# Reshaping a minibinder against lumazine synthase

The starting design is a 70-residue minibinder that lays two helices against its target, bacterial 6,7-dimethyl-8-ribityllumazine synthase. All structures and outcomes here are computed predictions, untested by experiment.

Target sequence: MLNAKKGHSKKNDGSKLKIGIVVSQFNSNITKSMLDGALETLKENKVKAGNIKTVWVPGSFEIPLACQRLAQTKKYDALVAIGCVIKGQTDHYYYICNESSRGIMDVMLKFDIPIGFGVLTCNNLKQAQVRSRGKENKGREAAEAALMMINKV

Starting binder: SKEELEELKEFMKQSIKDFAQMVKQYAEMFKKQGGKMSPEQMKFYMQKFKIYAEDFAEEMAELLKEMAEQ

The two are predicted to dock like this:
């Protein structure tokens, strides 16, 4: 099914948009809160609940493949990628962040689909909690970015 | 405080559940595809799982430290 866009969804009318969300299970205390923020943002922009597909994956390493699978269906106007990576005492943090962000970018460019980037990276769990709630919710920000990109030339 | 301690306990409980779910998902993947993986693919997935396990252990240590400070 082709994207039936007419350049709409600039501010308030996403009622015809189909959105896919990929969210990591790892750190679900954080990613679930981010997902809630993203869903609230989509609802505020009139995206219908029946037009939102949510896919859970084990962790941020698995986000790019899931995004690719959704993009390949050609059913979605945009995707939102949600994950959380906490910096530990090792360099795993940088490795995870670099691989997931590069993979998401590759999918976006290969399939010409907007992907709102919501892989939260923080030094500790408390910082991640703050950025997964309220007005600072990075899941909300990712959903907003995805919607804005649908209308860009 | 007692409320903060309970919140930390629930946070930890969910994190353990998340990690258990990840272990299950990796086990199912190896069960379904294990005989079809090259040694290089197996090493790749084992490395990713090891990274998650180490990150989980560090996050649990952080939570335990915070609980001790309550």
């Amino acid at each position: 099914m082709l994207n039936a866009k007419k350049g709409h969804s600039k501010k308030n009318d996403g009622s015809k948009l189909k959105i896919g969300i990929v969210v990591s299970q790892f750190n679900s205390n954080i990613t679930k809160s981010m997902l809630d923020g993203a869903l609230e943002t989509l609802k505020e922009n009139k995206v219908k609940a029946g037009n939102i597909k949510t896919v859970w994956v084990p962790g941020s390493f698995e986000i790019p493949l899931a995004c690719q699978r959704l993009a390949q269906t050609k059913k979605y106007d945009a995707l939102v990628a949600i994950g959380c990576v906490i910096k530990g005492q090792t360099d795993h943090y940088y490795y995870i962040c670099n691989e997931s962000s590069r993979g998401i970018m590759d999918v976006m460019l290969k399939f010409d689909i907007p992907i709102g980037f919501g892989v939260l990276t923080c030094n500790n769990l408390k910082q991640a909690q703050v950025r997964s709630r309220g007005k600072e919710n990075k899941g909300r920000e990712a959903a907003e970015a995805a919607l804005m990109m649908i209308n860009k030339v | 405080s007692k409320e903060e301690l309970e919140e930390l306990k629930e946070f930890m409980k969910q994190s353990i559940k998340d990690f258990a779910q990840m272990v299950k998902q990796y086990a199912e993947m190896f069960k379904k595809q294990g005989g079809k993986m090259s040694p290089e693919q197996m090493k790749f997935y084992m490395q990713k799982f090891k990274i998650y396990a180490e990150d989980f252990a560090e996050e649990m240590a952080e939570l335990l430290k915070e609980m001790a400070e309550q």

The first helix runs past target Asn29, Ser28, Gln25 and Pro58. The second rests on target Phe26, Phe61 and His92, and its Tyr52 hydrogen-bonds to target Glu62 and the nearby backbone. Each design below modifies the running best and is compared with it. Residues belong to the binder unless marked as the target's.

## Methionine 22 to isoleucine, phenylalanine 44 to leucine

This pair strengthens predicted binding to the target. On the first helix, Ile22 keeps methionine's contacts with target Phe26 and Pro58 and adds target Gln25. Position 44 makes no lasting contact either way. A compact, branched side chain may fit position 22 better, though this design cannot separate the changes. Both carry forward.

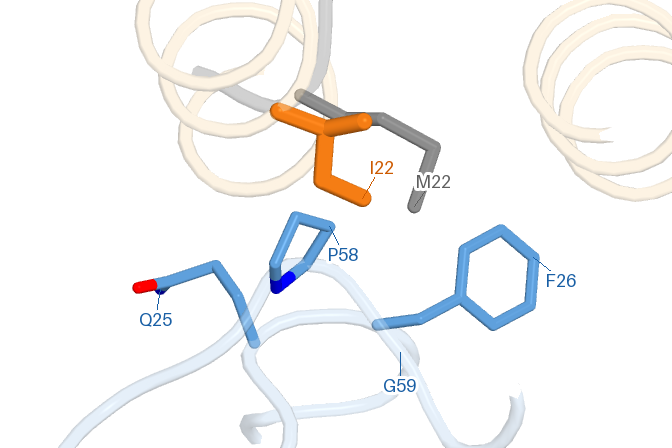
Methionine 22 to isoleucine, with the old side chain gray, the new one orange, and target Gln25, Phe26 and Pro58 blue. Dashes in these pictures mark polar contacts in a single prediction; the text goes by what most predictions agree on, which may be fewer bonds.

## Glutamine 25 to valine, tyrosine 52 to asparagine, glutamate 54 to glutamine

When it comes to these changes, predicted binding gets far worse, and the binder cannot be placed reliably. Gln25 had touched target Pro58, and Glu54 had hydrogen-bonded to target His92. Losing the Tyr52 ring from target Phe26 and Phe61 is a plausible cause, but not an isolated one. The running best stands.

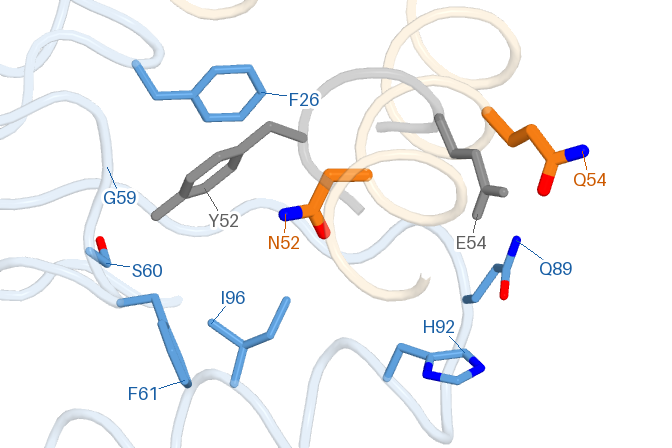
Tyrosine 52 to asparagine and glutamate 54 to glutamine, near target Phe26, Phe61 and His92.

## Glutamine 25 to methionine

With Met25, the binder is expected to hold the target more avidly. Glutamine reached only target Pro58, whereas methionine also lies against target Trp56 and Val57. Its flexible, nonpolar chain probably suits this hydrophobic stretch of strand. The change is kept.

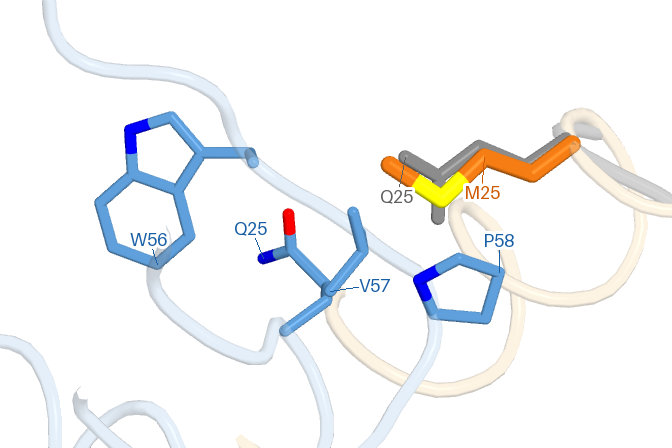
Glutamine 25 to methionine, beside target Trp56, Val57 and Pro58.

## Isoleucine 22 to methionine, methionine 25 to asparagine, aspartate 55 to tyrosine

With these in place, predicted binding falls sharply, leaving no trustworthy arrangement to inspect. The design replaces the side chains newly fitted around target Pro58 and puts a bulky ring where Asp55 hydrogen-bonded to target His92. Any of these could contribute, and none is kept.

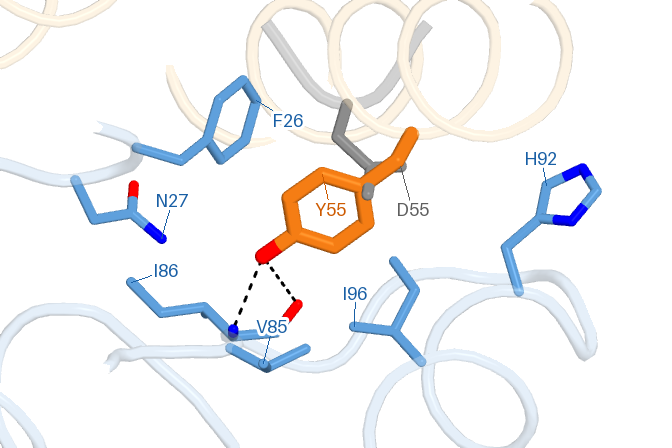
Aspartate 55 to tyrosine, among target Phe26, Ile86 and His92.

## Methionine 12 to tyrosine, glutamate 59 to glutamine

Together these strengthen modelled binding. On the second helix, Glu59 only grazed target Phe26 and Asn27 in the running best, while Gln59 hydrogen-bonds to that asparagine. An amide can donate as well as accept hydrogen bonds, which may help. Tyr12 has no stable target contact, although an indirect effect is possible. Elsewhere, Glu7 gains bonds to target Gln129 and Arg133. Both changes carry forward.

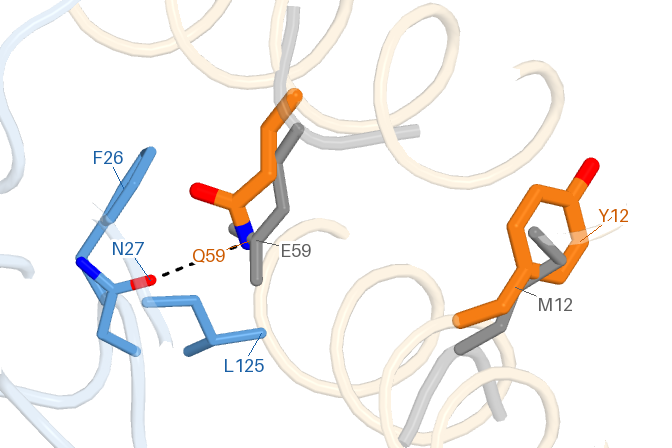
Glutamate 59 to glutamine and methionine 12 to tyrosine, with target Phe26, Asn27 and Leu125.

## Lysine 48 to isoleucine

As for Ile48, predicted binding gets worse. It touches target Phe61 as lysine did, but Ile51 loses target Ile96, and Tyr52 loses its hydrogen bond to the backbone of target Ser60. Replacing the slender lysine may disturb how the second helix sits. Lys48 stays.

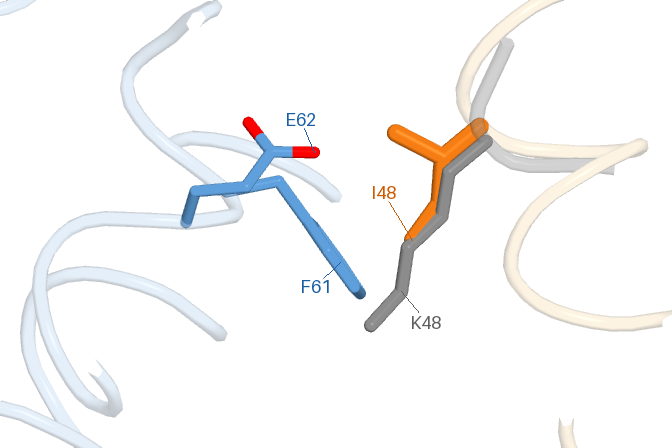
Lysine 48 to isoleucine, beside target Phe61 and Glu62.

## Isoleucine 22 to leucine, lysine 48 to tryptophan, aspartate 55 to methionine

With this set, the binder is predicted to bind less avidly. Trp48 adds contact with target Glu62, and Met55 with target Ile96. However, Met55 gives up the hydrogen bond to target His92, and Leu22 loses target Gln25. Extra nonpolar bulk apparently does not repay the losses, and the running best stands.

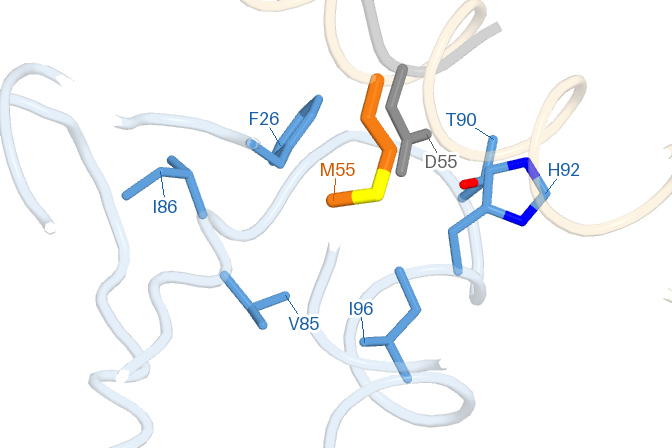
Aspartate 55 to methionine, among target Phe26, His92 and Ile96.

## Phenylalanine 11 to lysine, aspartate 55 to leucine, glutamate 58 to methionine

With these in place, computed binding falls steeply. Lys11 loses the ring's contact with target Leu125. Leu55 and Met58 still touch the target, but their side chains cannot maintain the hydrogen bonds to target His92 and the backbone of target Gln89. The polarity seems mismatched at each site, and the set is dropped.

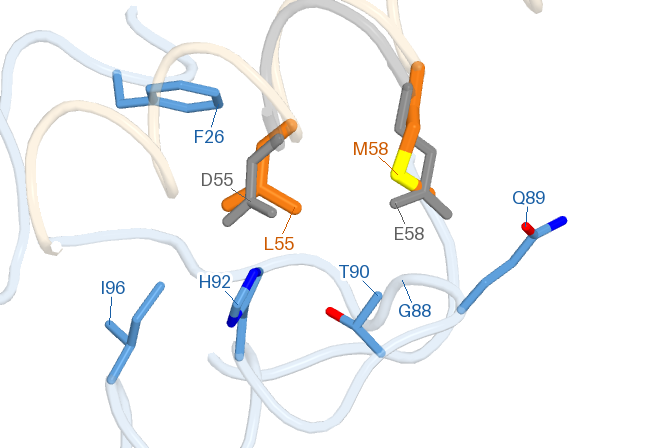
Aspartate 55 to leucine and glutamate 58 to methionine, near target Phe26, Gln89 and His92.

## Aspartate 18 to leucine, tyrosine 52 to leucine

This pair greatly weakens predicted binding, and the binder's placement becomes uncertain. Asp18 had hydrogen-bonded to target Gln25 and Ser28, and Tyr52 to target Ser60, Phe61 and Glu62. Leucine has no polar side-chain group, so each helix probably loses an anchor. Neither change is kept.

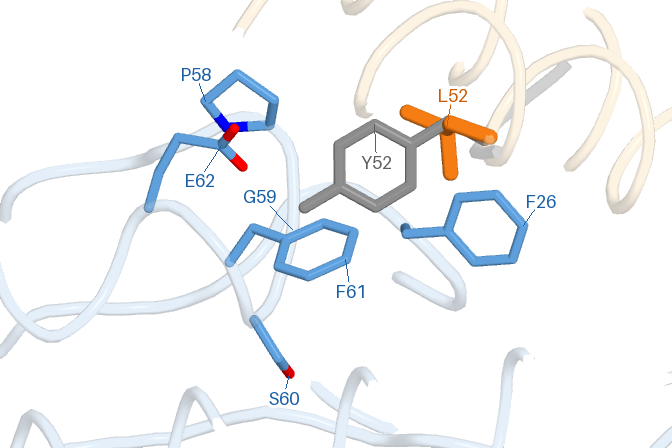
Tyrosine 52 to leucine, laid onto the earlier pose near target Phe26, Phe61 and Glu62.

## Aspartate 18 to glycine

When it comes to Gly18, predicted binding gets much worse, with no dependable placement. This lone change shows that Asp18 matters in its own right. Glycine removes the carboxylate that engaged target Gln25 and Ser28, and it may also loosen the helix. Asp18 stays.

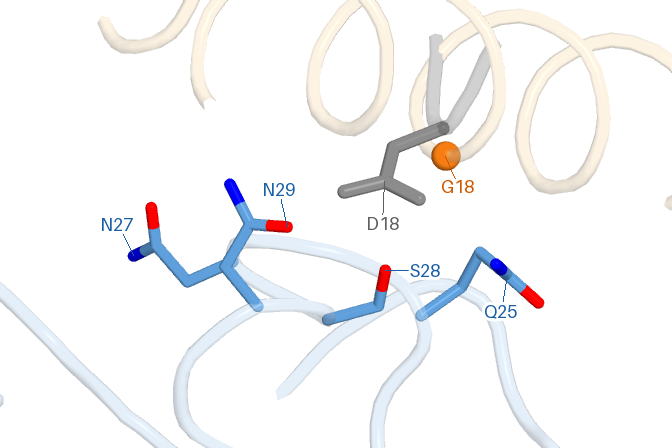
Aspartate 18 to glycine, laid onto the earlier pose near target Gln25, Ser28 and Asn29.

## Tyrosine 26 to histidine, glutamate 54 to arginine

With His26 and Arg54, the binder is expected to bind far less avidly. His26 still touches target Pro58 but loses the hydrogen bond to target Glu62, perhaps for lack of reach. Arg54 remains against target His92 without bonding to it. Proximity alone seems insufficient, and both are discarded.

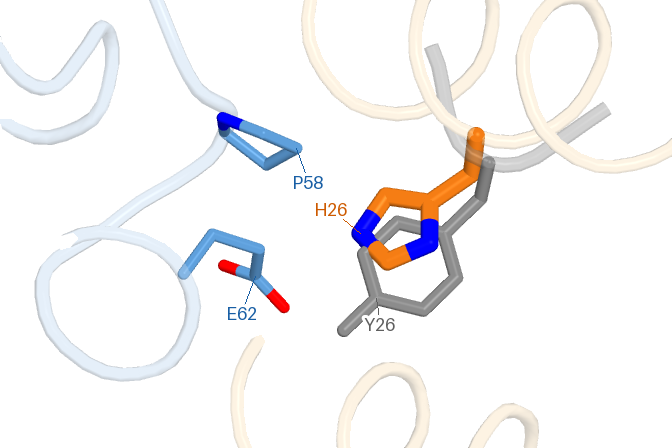
Tyrosine 26 to histidine, beside target Pro58 and Glu62.

## Glutamine 33 to glutamate

With Glu33 in place, predicted binding stays about level. Glutamine had no persistent partner on the target, while glutamate forms a salt bridge with target Arg69. Such a pairing may gain little because both charges also interact well with water. The running best is unchanged.

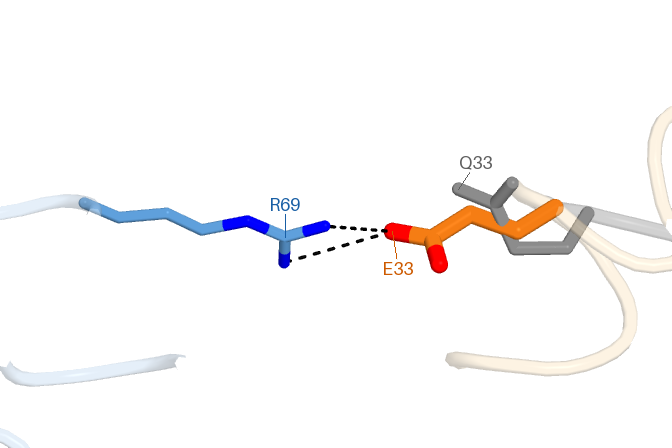
Glutamine 33 to glutamate, with target Arg69.

## Glutamate 10 to glutamine, phenylalanine 11 to glutamate

These changes weaken modelled binding. Position 10 only brushes target Asn29 either way. Glu11 keeps target Leu125 and hydrogen-bonds to target Gln129, but loses target Asn29, while Glu7 loses its salt bridge to target Arg133. As with lysine earlier, charge at position 11 may be unwelcome. Neither is kept.

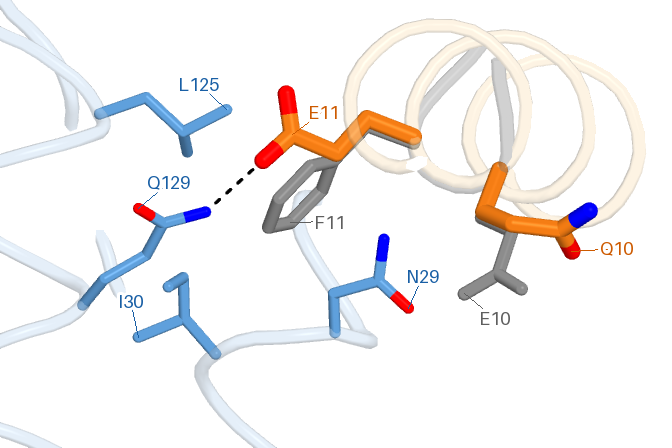
Phenylalanine 11 to glutamate and glutamate 10 to glutamine, near target Asn29, Leu125 and Gln129.

## Glutamine 21 to asparagine, tyrosine 52 to tryptophan, leucine 63 to lysine

For this combination, predicted binding gets far worse, and no reliable complex emerges. Gln21 had rested on target Gln25, and Leu63 had skimmed target Leu125. Tryptophan is larger than tyrosine and lacks its hydroxyl, so it may fit poorly beside target Glu62, though the blame could be shared. The running best stands.

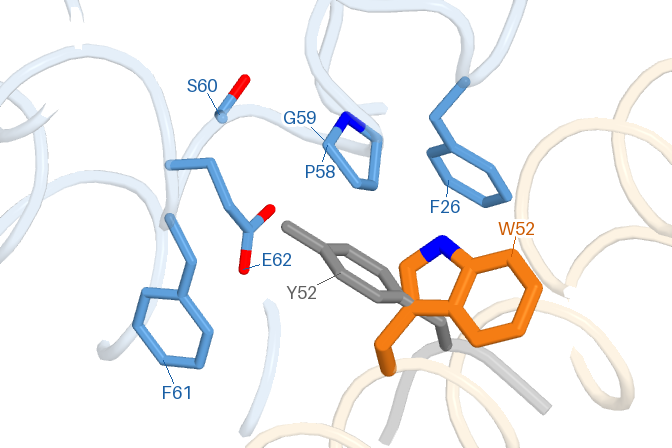
Tyrosine 52 to tryptophan, among target Phe26, Phe61 and Glu62.

## Glutamate 7 to arginine, tyrosine 52 to leucine, glutamate 58 to alanine

With these changes, the binder is predicted to hold the target less avidly. Arg7 loses the bonds to target Gln129 and Arg133. Leu52 touches target Phe26 and Pro58 without tyrosine's hydrogen bonds, and Ala58 loses the bond to the backbone of target Gln89. These polar losses probably add up, and the set is dropped.

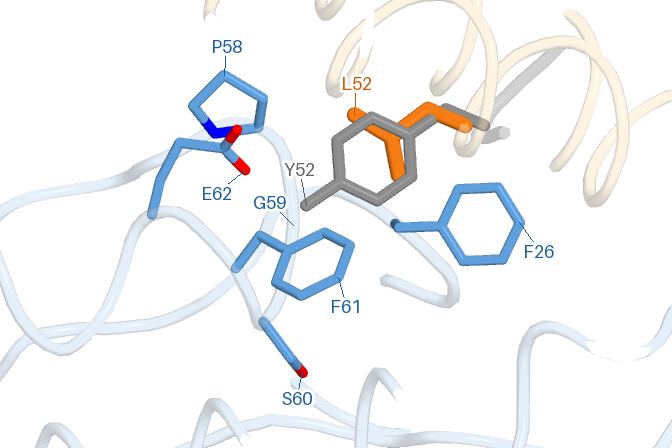
Tyrosine 52 to leucine, with target Phe26, Pro58 and Glu62.

## Phenylalanine 11 to valine, glutamine 33 to glutamate, glutamine 47 to lysine

With these in place, predicted binding rises. Val11, smaller but still nonpolar, keeps target Asn29 and Leu125 while letting go of target Gln129. Previously unengaged positions join in: Glu33 pairs with target Arg69, and Lys47 lies against target Tyr95. Glu33 alone made little difference, so the gain probably involves Val11, Lys47 or the combination. All three carry forward.

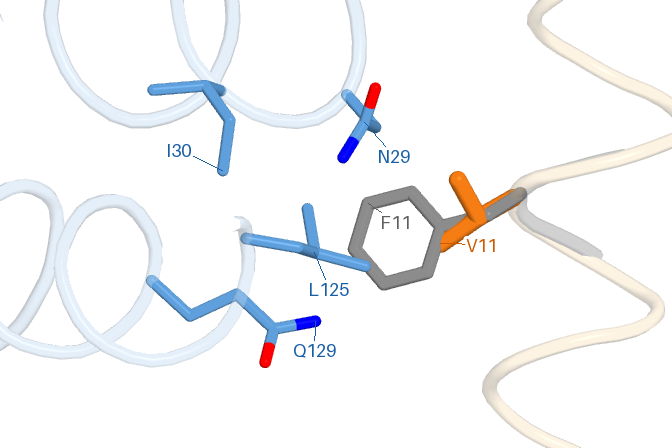
Phenylalanine 11 to valine, near target Asn29, Leu125 and Gln129.

## Isoleucine 22 to methionine

Restoring Met22 greatly weakens predicted binding. It touches target Gln25, Phe26 and Pro58 just as isoleucine does, so its own contacts do not explain the result. Farther along the helix, Val11 loses target Asn29 and Leu125, and Gln14 loses its hydrogen bond to target Ser28. Isoleucine may help seat the whole helix, and it stays.

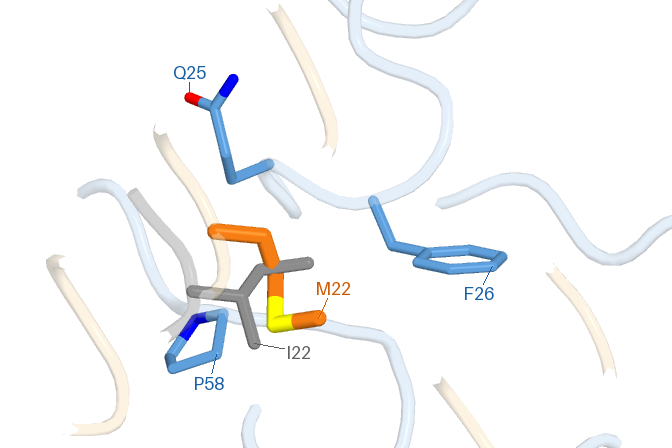
Isoleucine 22 to methionine, beside target Gln25, Phe26 and Pro58.

## Methionine 46 to glutamine, lysine 48 to isoleucine, phenylalanine 56 to histidine

As for this set, computed binding gets much worse, and the binder's position is unresolved. Met46 had no regular target contact. Ile48, at the position facing target Phe61, was already unfavorable alone, and His56 puts a more polar ring where phenylalanine met target Phe26, which may add to the cost. None is kept.

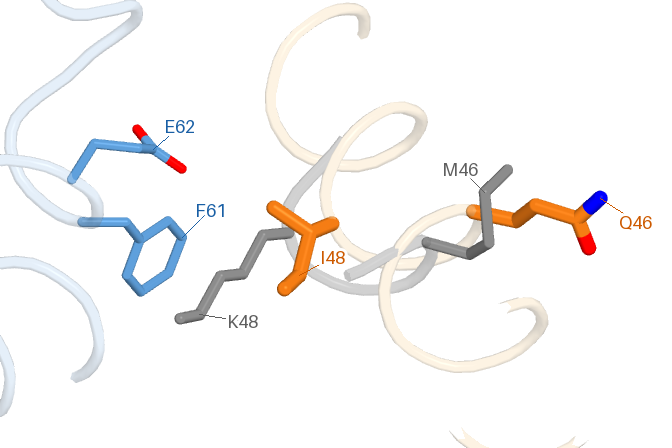
Lysine 48 to isoleucine and methionine 46 to glutamine, laid onto the earlier pose with target Phe61 and Glu62.

## The best design and what the target wants

The best design overall carries Val11, Tyr12, Ile22, Met25, Glu33, Leu44, Lys47 and Gln59. It is predicted to bind far better than the start, with a confidently modelled interface.

Final binder: SKEELEELKEVYKQSIKDFAQIVKMYAEMFKKEGGKMSPEQMKLYMKKFKIYAEDFAEQMAELLKEMAEQ

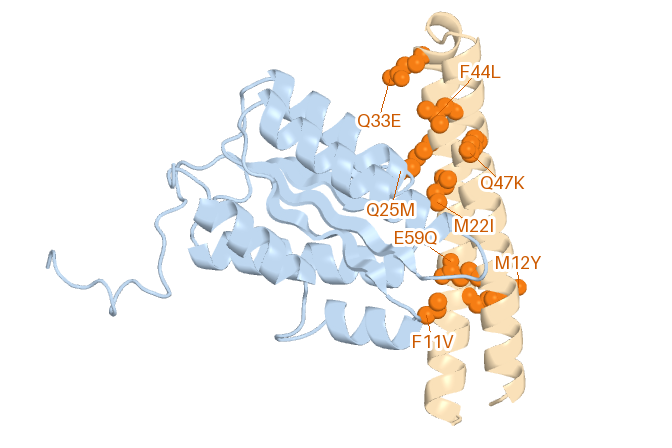
The final complex, with the target pale blue, the binder pale orange, and side chains that differ from the start as orange spheres.

The predictions favor a hydrogen-bonding anchor on each helix: Asp18 against target Gln25 and Ser28, and Tyr52 against target Ser60, Phe61 and Glu62. The evidence for Asp18 is direct, while every replacement of Tyr52 fares worse but comes with other changes. Nearby, the predictions favor branched Ile22 over target Phe26 and Pro58, and flexible Met25 along target Trp56 and Val57, each supported by a lone change. Phe56 adds aromatic contact with target Phe26.

Around this center, the favored design keeps polar partners: Tyr26 for target Glu62, Glu54 and Asp55 for target His92, Glu58 for the backbone of target Gln89, and Gln59 for target Asn27. It also has a nonpolar residue at position 11, with Lys47 and Lys48 against target Tyr95 and Phe61. Most of these preferences rest on combined changes and are less certain.

The predictions argue against methionine at 22, isoleucine at 48 and probably charge at 11. Above all, they disfavor giving up established hydrogen bonds, even when the replacement still touches the target.